The target is a carboxypeptidase regulatory-like domain-containing protein from Actinomycetes.

Target sequence: MVLCADGIPEFPSGTLEYIHSGTITGTYDPASTPVFMAVVAYSNEPGTDDWYPAAWDTEHGTAKVLYGAGSALGTLDEGMYDVWVKPVTANEAPLIKSGPIRIT

Starting minibinder: LHFLAPMDKPLSNAIISRFNNAFMEFVEKNFSEEDLKSFAAFQKEQIRIMESAKTSKEFLEKMYELFARKYPNLVPKFIDFLKEFVKQQ

A model of the two together, with the target as the first chain:
Amino acid sequence: MVLCADGIPEFPSGTLEYIHSGTITGTYDPASTPVFMAVVAYSNEPGTDDWYPAAWDTEHGTAKVLYGAGSALGTLDEGMYDVWVKPVTANEAPLIKSGPIRIT
Amino acid sequence: LHFLAPMDKPLSNAIISRFNNAFMEFVEKNFSEEDLKSFAAFQKEQIRIMESAKTSKEFLEKMYELFARKYPNLVPKFIDFLKEFVKQQ
Repeated sequence: MVLCADGIPEFPSGTLEYIHSGTITGTYDPASTPVFMAVVAYSNEPGTDDWYPAAWDTEHGTAKVLYGAGSALGTLDEGMYDVWVKPVTANEAPLIKSGPIRIT
Repeated sequence: LHFLAPMDKPLSNAIISRFNNAFMEFVEKNFSEEDLKSFAAFQKEQIRIMESAKTSKEFLEKMYELFARKYPNLVPKFIDFLKEFVKQQ
């Protein structure tokens, strides 16, 4: 992942690496809060089939999902995408738009 | 899968979260690029299992059945993963 001058993370289309969400504000216990992520075309909202199981990255306070050939996201066409996060608690499952990424 | 017997308890968000976190690490360590080509389909089935399983035992049994069908060459490593996962619960 490379940050360009506008601060938007960039990923080569052929890379195999984690896409991280932005920092997730709020107090979620990673050991008891399943988290899901969606990566959708820029300015679109995720539909029911766009969500995939993600993992917490507690070192950075983010969630992460694998991007690349064979991963849940697969490879994406060049362009801008929005990253969404859904932490699931007993009471809530907020849909958090965490920020854009660019596939190059 | 006798070692799953202690997991005969209701499936909870905690078990799901810990499984997803640990399984992603297992995938990082053990999947080749070729194994990853089918992983999107695997994760869609994983979601269906999470939505339908009533006990943690059922969840893990169905995850094993799915894994063995999709990645038979990795089954011995996945059995070791499941044993360690259960031990830590």

All structures and outcomes described here are computed, and none is measured in an experiment.

## Trial 1: Q43I

After the Q43I mutation in the binder's second helix, does predicted binding go down? Yes, it drops sharply, and the starting design remains the incumbent. Q43 rests against target loop residues P53 and A72, whereas the isoleucine variant cannot be placed reliably on the target. Isoleucine branches close to the backbone, which may make it awkward in a tight space.

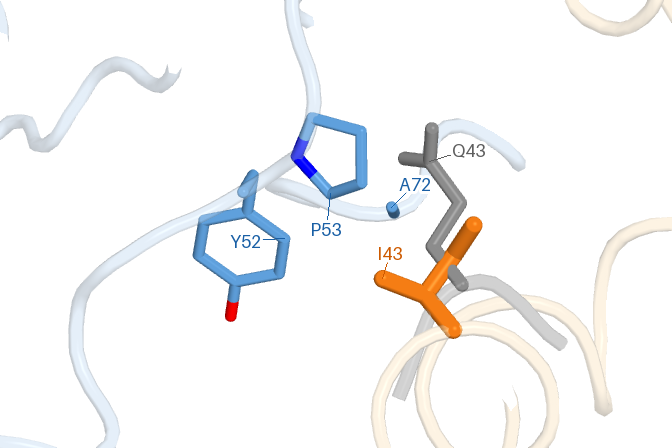
Q43I near target Y52, P53 and A72, with the old side chain gray, the new one orange and target residues blue. Only one of the repeated predictions is pictured each time, with dashes for its possible hydrogen bonds; some don't hold up in repeat predictions, and the text doesn't count them.

## Trial 2: A40H

Is A40H bad news for predicted binding? No, it is neutral, so the incumbent stays. In helix 2, histidine keeps alanine's contact with target A72 and adds hydrogen bonds to target Y52 and the backbone of G70 and A72. Binder K44 meanwhile trades its bond to the target's W51 backbone for one to Y52. The cost of stripping water from polar groups may cancel what the new bonds provide.

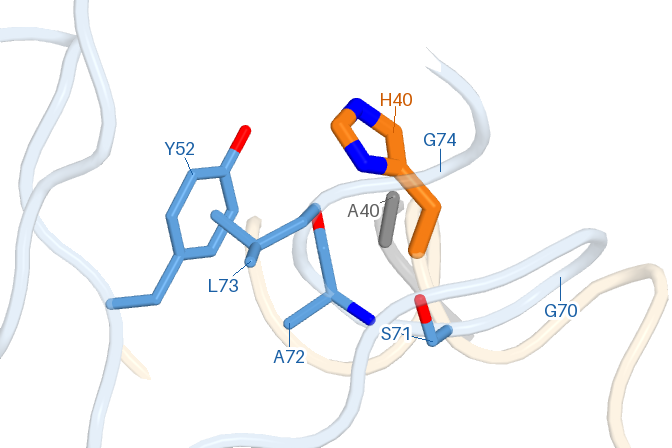
A40H with target Y52 and the stretch from G70 to G74.

## Trial 3: M50F

Is the M50F variant predicted to be affinity-enhancing, affinity-reducing or neutral? It is affinity-reducing. M50, in binder helix 2, lies against the target's F36, and with phenylalanine there is no dependable model of the complex. A rigid ring may not fit where flexible methionine does.

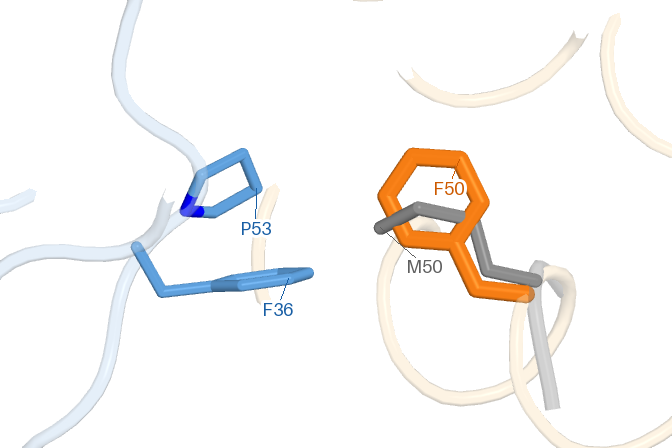
M50F beside target F36 and P53.

## Trial 4: N20Y

Is the N20Y variant expected to bind worse than the incumbent? Yes, it is worse. N20, in binder helix 1, only grazes target P53 and A54, and tyrosine leaves the binder's placement uncertain. So light a contact need not mean there is room for an aromatic ring.

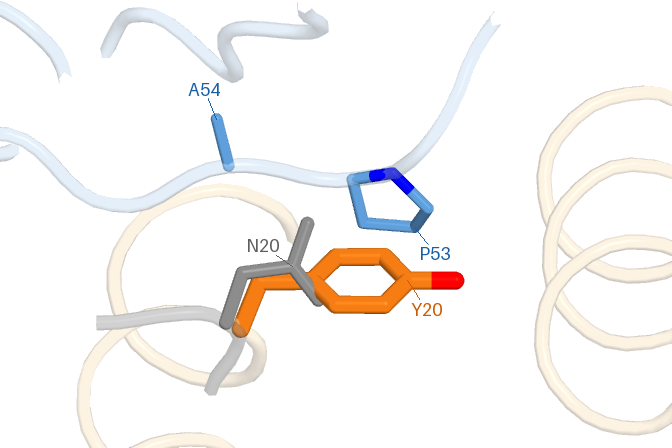
N20Y beside target P53 and A54.

## Trial 5: S17N

Is S17N deleterious to modelled binding? Yes, it is deleterious. From helix 1, S17 hydrogen-bonds to the backbone of target P30 and T33 and nestles against S32, T33 and P34. The variant yields no trustworthy bound structure. Asparagine is also polar, but is probably too long to reproduce serine's geometry in this loop.

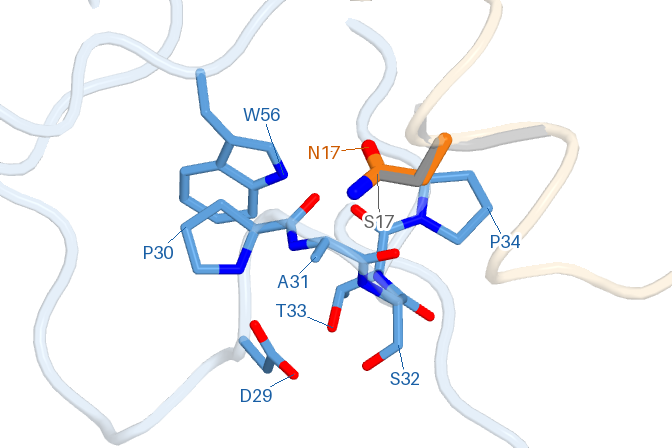
S17N, laid onto the earlier design's pose, with target D29 to P34 and W56.

## Trial 6: M50A

Does computed binding go down after the M50A mutation? Yes, it goes down. Alanine removes most of the side chain that reaches target F36, and the docking becomes uncertain. Together with M50F, this suggests that the position needs both reach and a suitable shape.

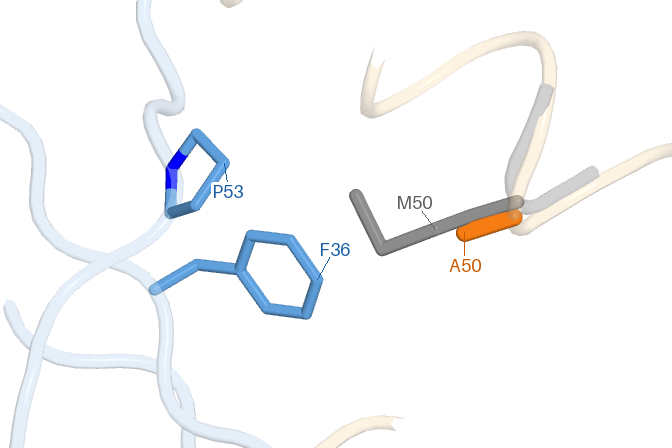
M50A beside target F36 and P53.

## Trial 7: A14S

Does A14S spell trouble for predicted binding? No, it makes little difference, and alanine stays. Either residue at this helix 1 position touches target S32. The added hydroxyl forms no hydrogen bond with the target, which may be why it brings no benefit.

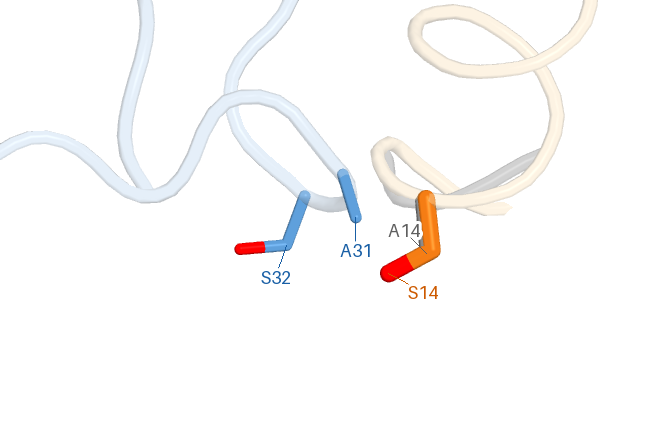
A14S next to target A31 and S32.

## Trial 8: Q46L

Does Q46L enhance predicted affinity, reduce it or leave it alone? It reduces it. Q46, in helix 2, leans on target P53, while the leucine variant has no well-defined placement. A hydrophobic side chain might seem a natural partner for proline, and the contacts do not explain the loss.

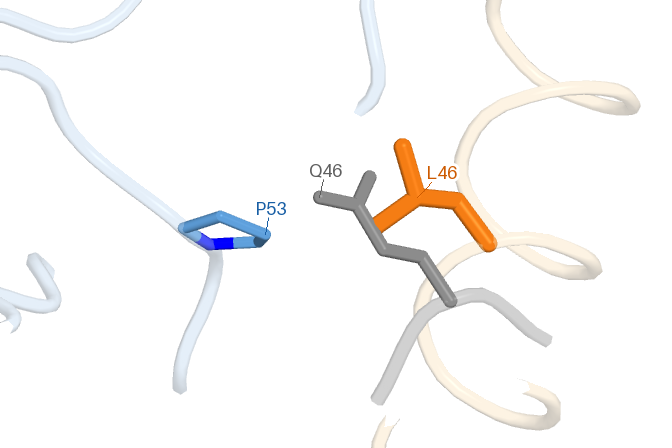
Q46L next to target P53.

## Trial 9: N13L

Is the N13L variant predicted to be worse at binding than the incumbent? No, it is better, and it becomes the new incumbent. N13, in helix 1, touches target P34. Leucine keeps that contact and also reaches T89 and A90 in another target loop. Similar in size to asparagine but nonpolar, it probably makes a better match for the proline ring and methyl groups there.

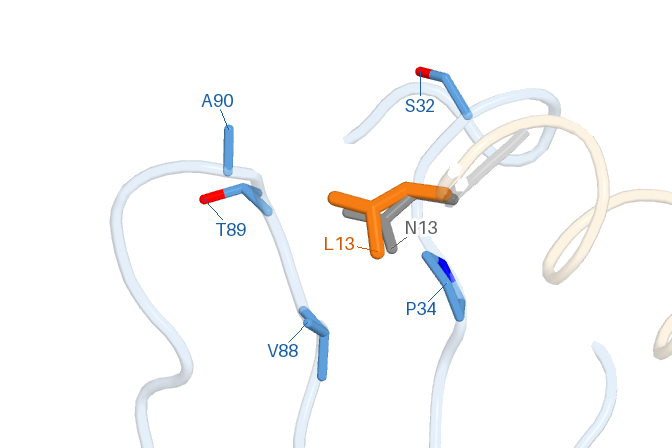
N13L among target S32, P34, V88, T89 and A90.

## Trial 10: L36F

Is L36F, added to N13L, harmful to computed binding? Yes, it is harmful, and leucine stays. L36, in helix 2, sits against target L16, L66 and G70. Phenylalanine loses the L16 contact, and binder N21 loses its hydrogen bond to the target's P30 backbone. The larger ring may nudge the binder enough to disturb the other helix.

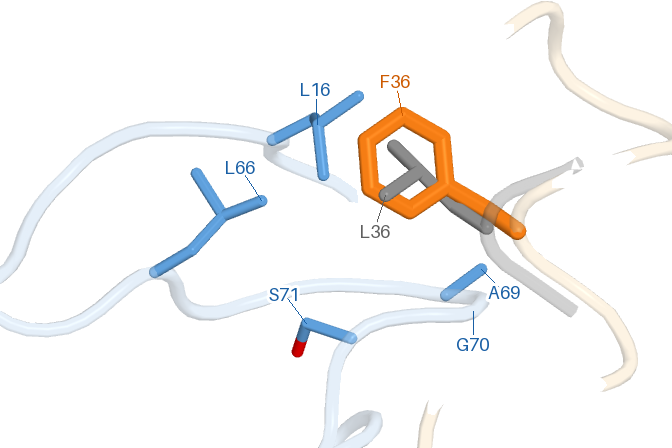
Binder L36F with target L16, L66, A69, G70 and S71.

## Trial 11: R18K

After the R18K mutation, does predicted binding fall? No, it stays level, and the incumbent keeps arginine. Lysine still touches target A31 from helix 1 but lacks arginine's hydrogen bond to that residue's backbone. The bond apparently contributes little.

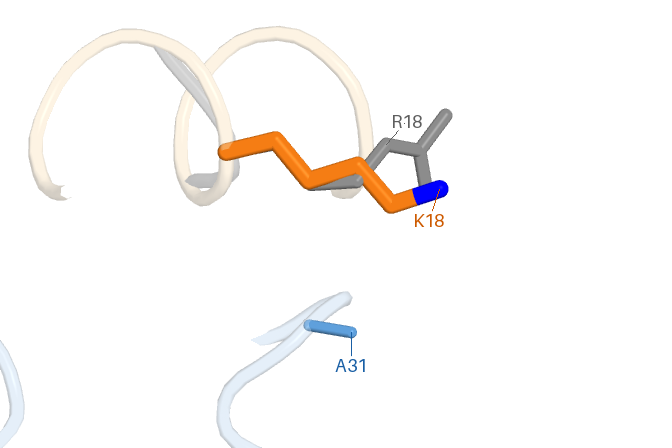
R18K next to target A31.

## Trial 12: N21R

Is N21R bad news for modelled binding? Yes, binding suffers badly. From helix 1, N21 bridges the target backbone at P30 and W56 through hydrogen bonds. With arginine, no reliable complex emerges. A short amide can both donate and accept hydrogen bonds, a role that a long, charged donor is unlikely to fill.

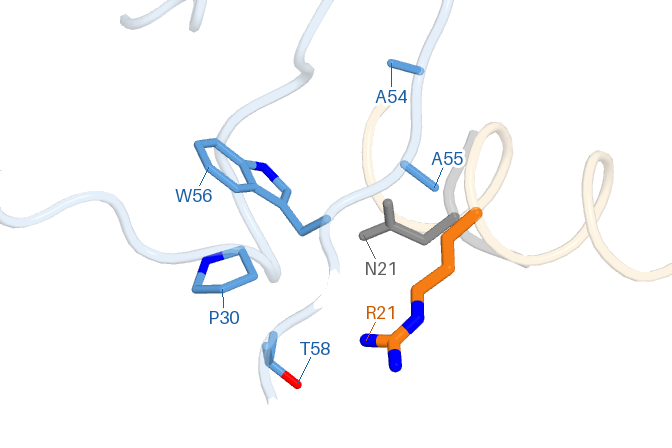
N21R among target P30, A54, A55, W56 and T58.

## Trial 13: Q43G

How is Q43G classed for predicted affinity: enhancing, reducing or neutral? It is strongly enhancing, and joins N13L in the incumbent. Glycine gives up glutamine's contact with target A72 and only brushes P53. Elsewhere, however, binder M24 gains target A54, and binder I47 gains target F36 and Y52.

Although glycine usually destabilizes a helix, removing this side chain seems to let the surrounding residues settle closer. That reading also fits the poor result with bulky isoleucine.

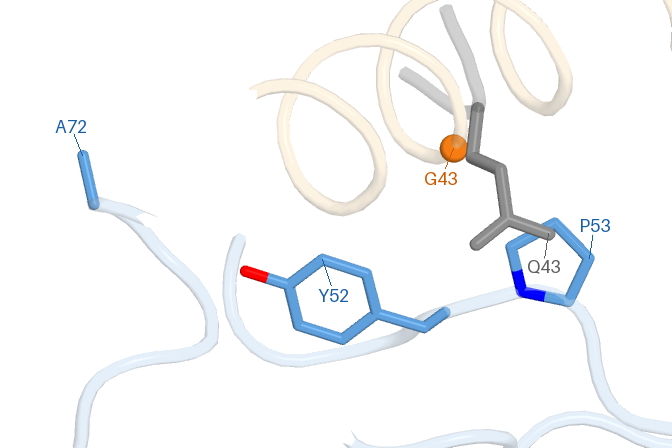
Q43G near target Y52, P53 and A72.

## Trial 14: F39Y

Does the F39Y variant bind worse than the incumbent in the predictions? No, it is about equivalent and is not carried forward. F39, in helix 2, has no consistent target contact, whereas tyrosine meets target S71 and A72. Touching these small loop residues may simply add too little to matter.

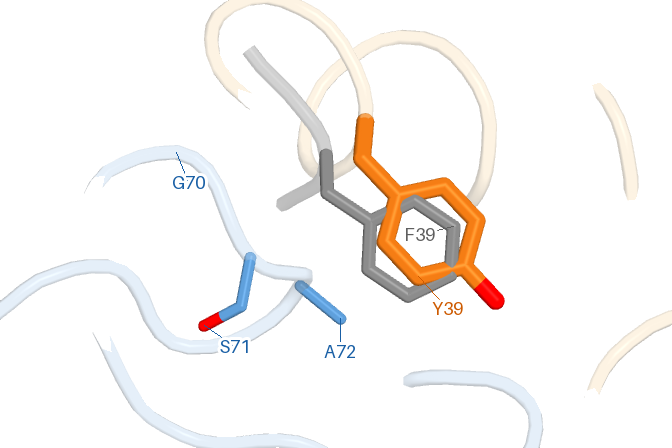
F39Y alongside target G70, S71 and A72.

## Trial 15: L36F

Is L36F deleterious to predicted binding when the incumbent carries N13L and Q43G? No, it is advantageous, and this variant takes over as incumbent. Here leucine touches target L16 and L66. Phenylalanine keeps those contacts, adds G70 and S71, and forms a main-chain hydrogen bond with the S71 backbone. Binder M24 also gains target L66.

The same mutation hurt in trial 10, and the backgrounds differ only by Q43G. Glycine probably seats the helix in a way that accommodates the ring.

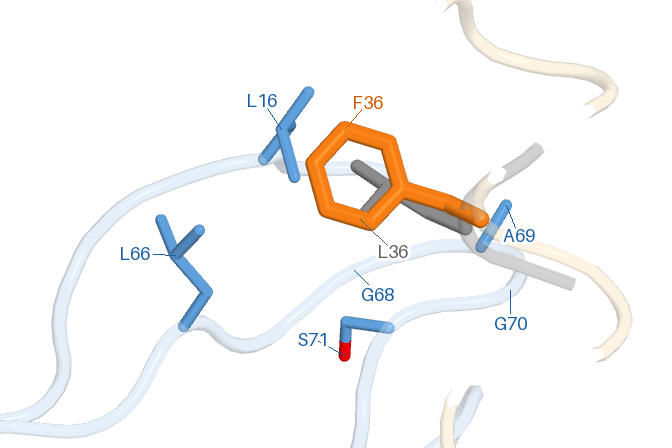
Binder L36F with target L16, L66 and G68 to S71.

## Trial 16: F36R

After the binder's F36R mutation, does modelled binding go down? Yes, steeply. Of phenylalanine's target partners, arginine retains only G70. Binder M24 loses target L66, and binder N21 and F39 lose their hydrogen bonds to the target backbone at P30 and G70, respectively. A charged group is probably a poor match for the target's leucine patch.

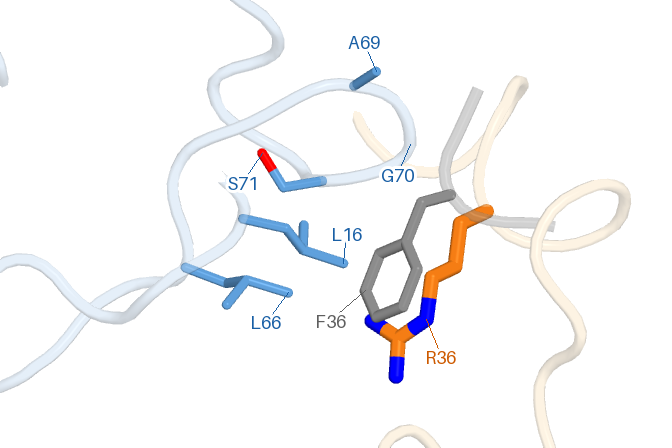
Binder F36R with target L16, L66, A69, G70 and S71.

## Trial 17: E33S

Is E33S bad news for computed binding? Yes, binding suffers greatly. Glutamate and serine alike merely skim target A69 from helix 2, so direct contact does not explain it. However, the backbone hydrogen bonds from binder F36 to target S71 and from binder F39 to target G70 disappear. E33 may help hold the helix in position against that loop.

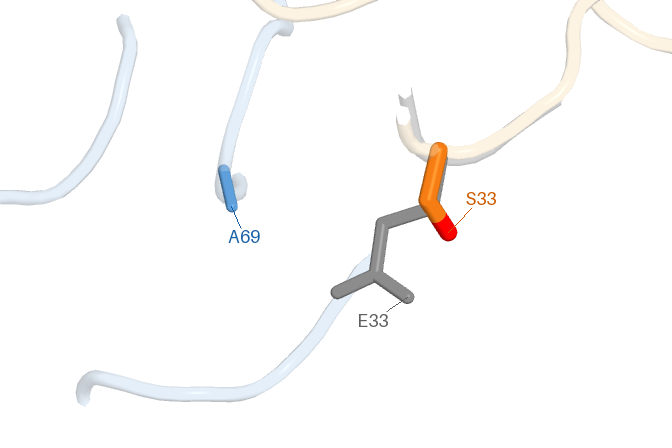
E33S next to target A69.

## Trial 18: K44F

Is K44F expected to enhance affinity, reduce it or be neutral? It reduces it, and the incumbent stands. K44, in helix 2, lies along target Y52 and hydrogen-bonds to the backbone of D49 and W51. Phenylalanine's ring cannot make those bonds and touches target T48 instead.

The binder shifts, bringing its N20 and M24 onto target P53 and its N21 onto A55, while its S17 loses hold of target S32 and T33. Lysine thus appears to help anchor the whole arrangement.

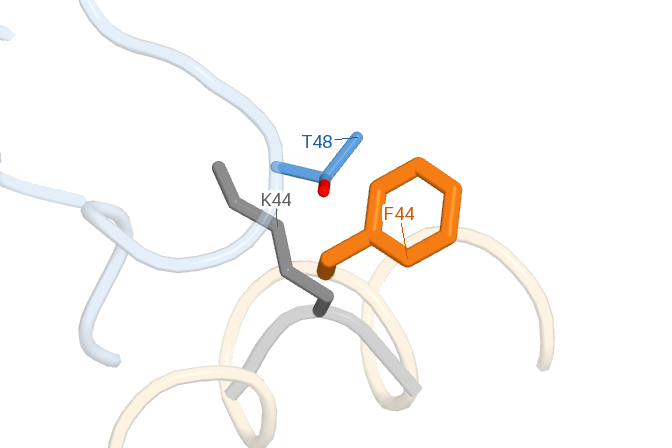
K44F near target T48, with the old binder laid onto the new pose.

## What does this target want from a binder?

The best design carries N13L, L36F and Q43G. It is predicted to bind far better than the starting design, with a confidently modelled interface.

Final sequence: LHFLAPMDKPLSLAIISRFNNAFMEFVEKNFSEEDFKSFAAFGKEQIRIMESAKTSKEFLEKMYELFARKYPNLVPKFIDFLKEFVKQQ

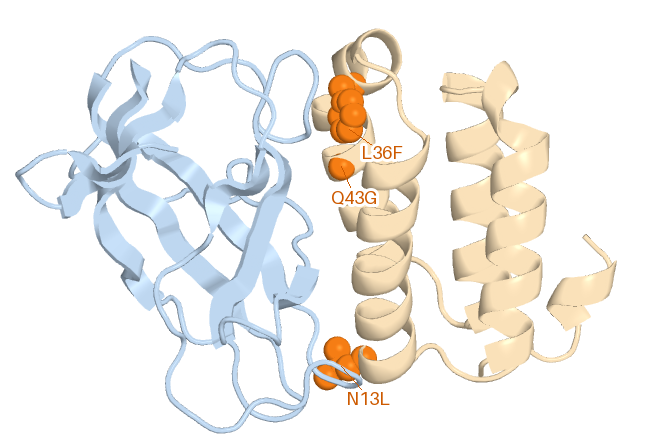
The final complex, with the target pale blue, the binder pale orange and the side chains that differ from the start as orange spheres.

On helix 1, the predictions favor short polar side chains facing the target's backbone: S17 for P30 and T33, and N21 for P30 and W56. Nonpolar binder residues flank them, with L13 and I16 on target P34 and M24 on target Y18, A54, A55 and L66. Binder E28 adds a hydrogen bond to Y18, though it, I16 and M24 go untested.

On helix 2, they favor glycine at 43 and, with that glycine present, phenylalanine at 36 against target L16 and L66. They also favor keeping K44 for its bonds to the target backbone, Q46 on target P53, flexible M50 beside I47 on target F36, and E33 despite its faint contact.

The predictions argue against enlarging binder positions 17, 20 or 21, and against serine at 33, arginine at 36, isoleucine at 43, leucine at 46, phenylalanine at 44 or 50, and alanine at 50. Extra polar groups at 14, 39 and 40 bring no clear benefit. The computed gains seem to come mainly from a closer nonpolar fit that preserves the existing hydrogen bonds to the target's backbone.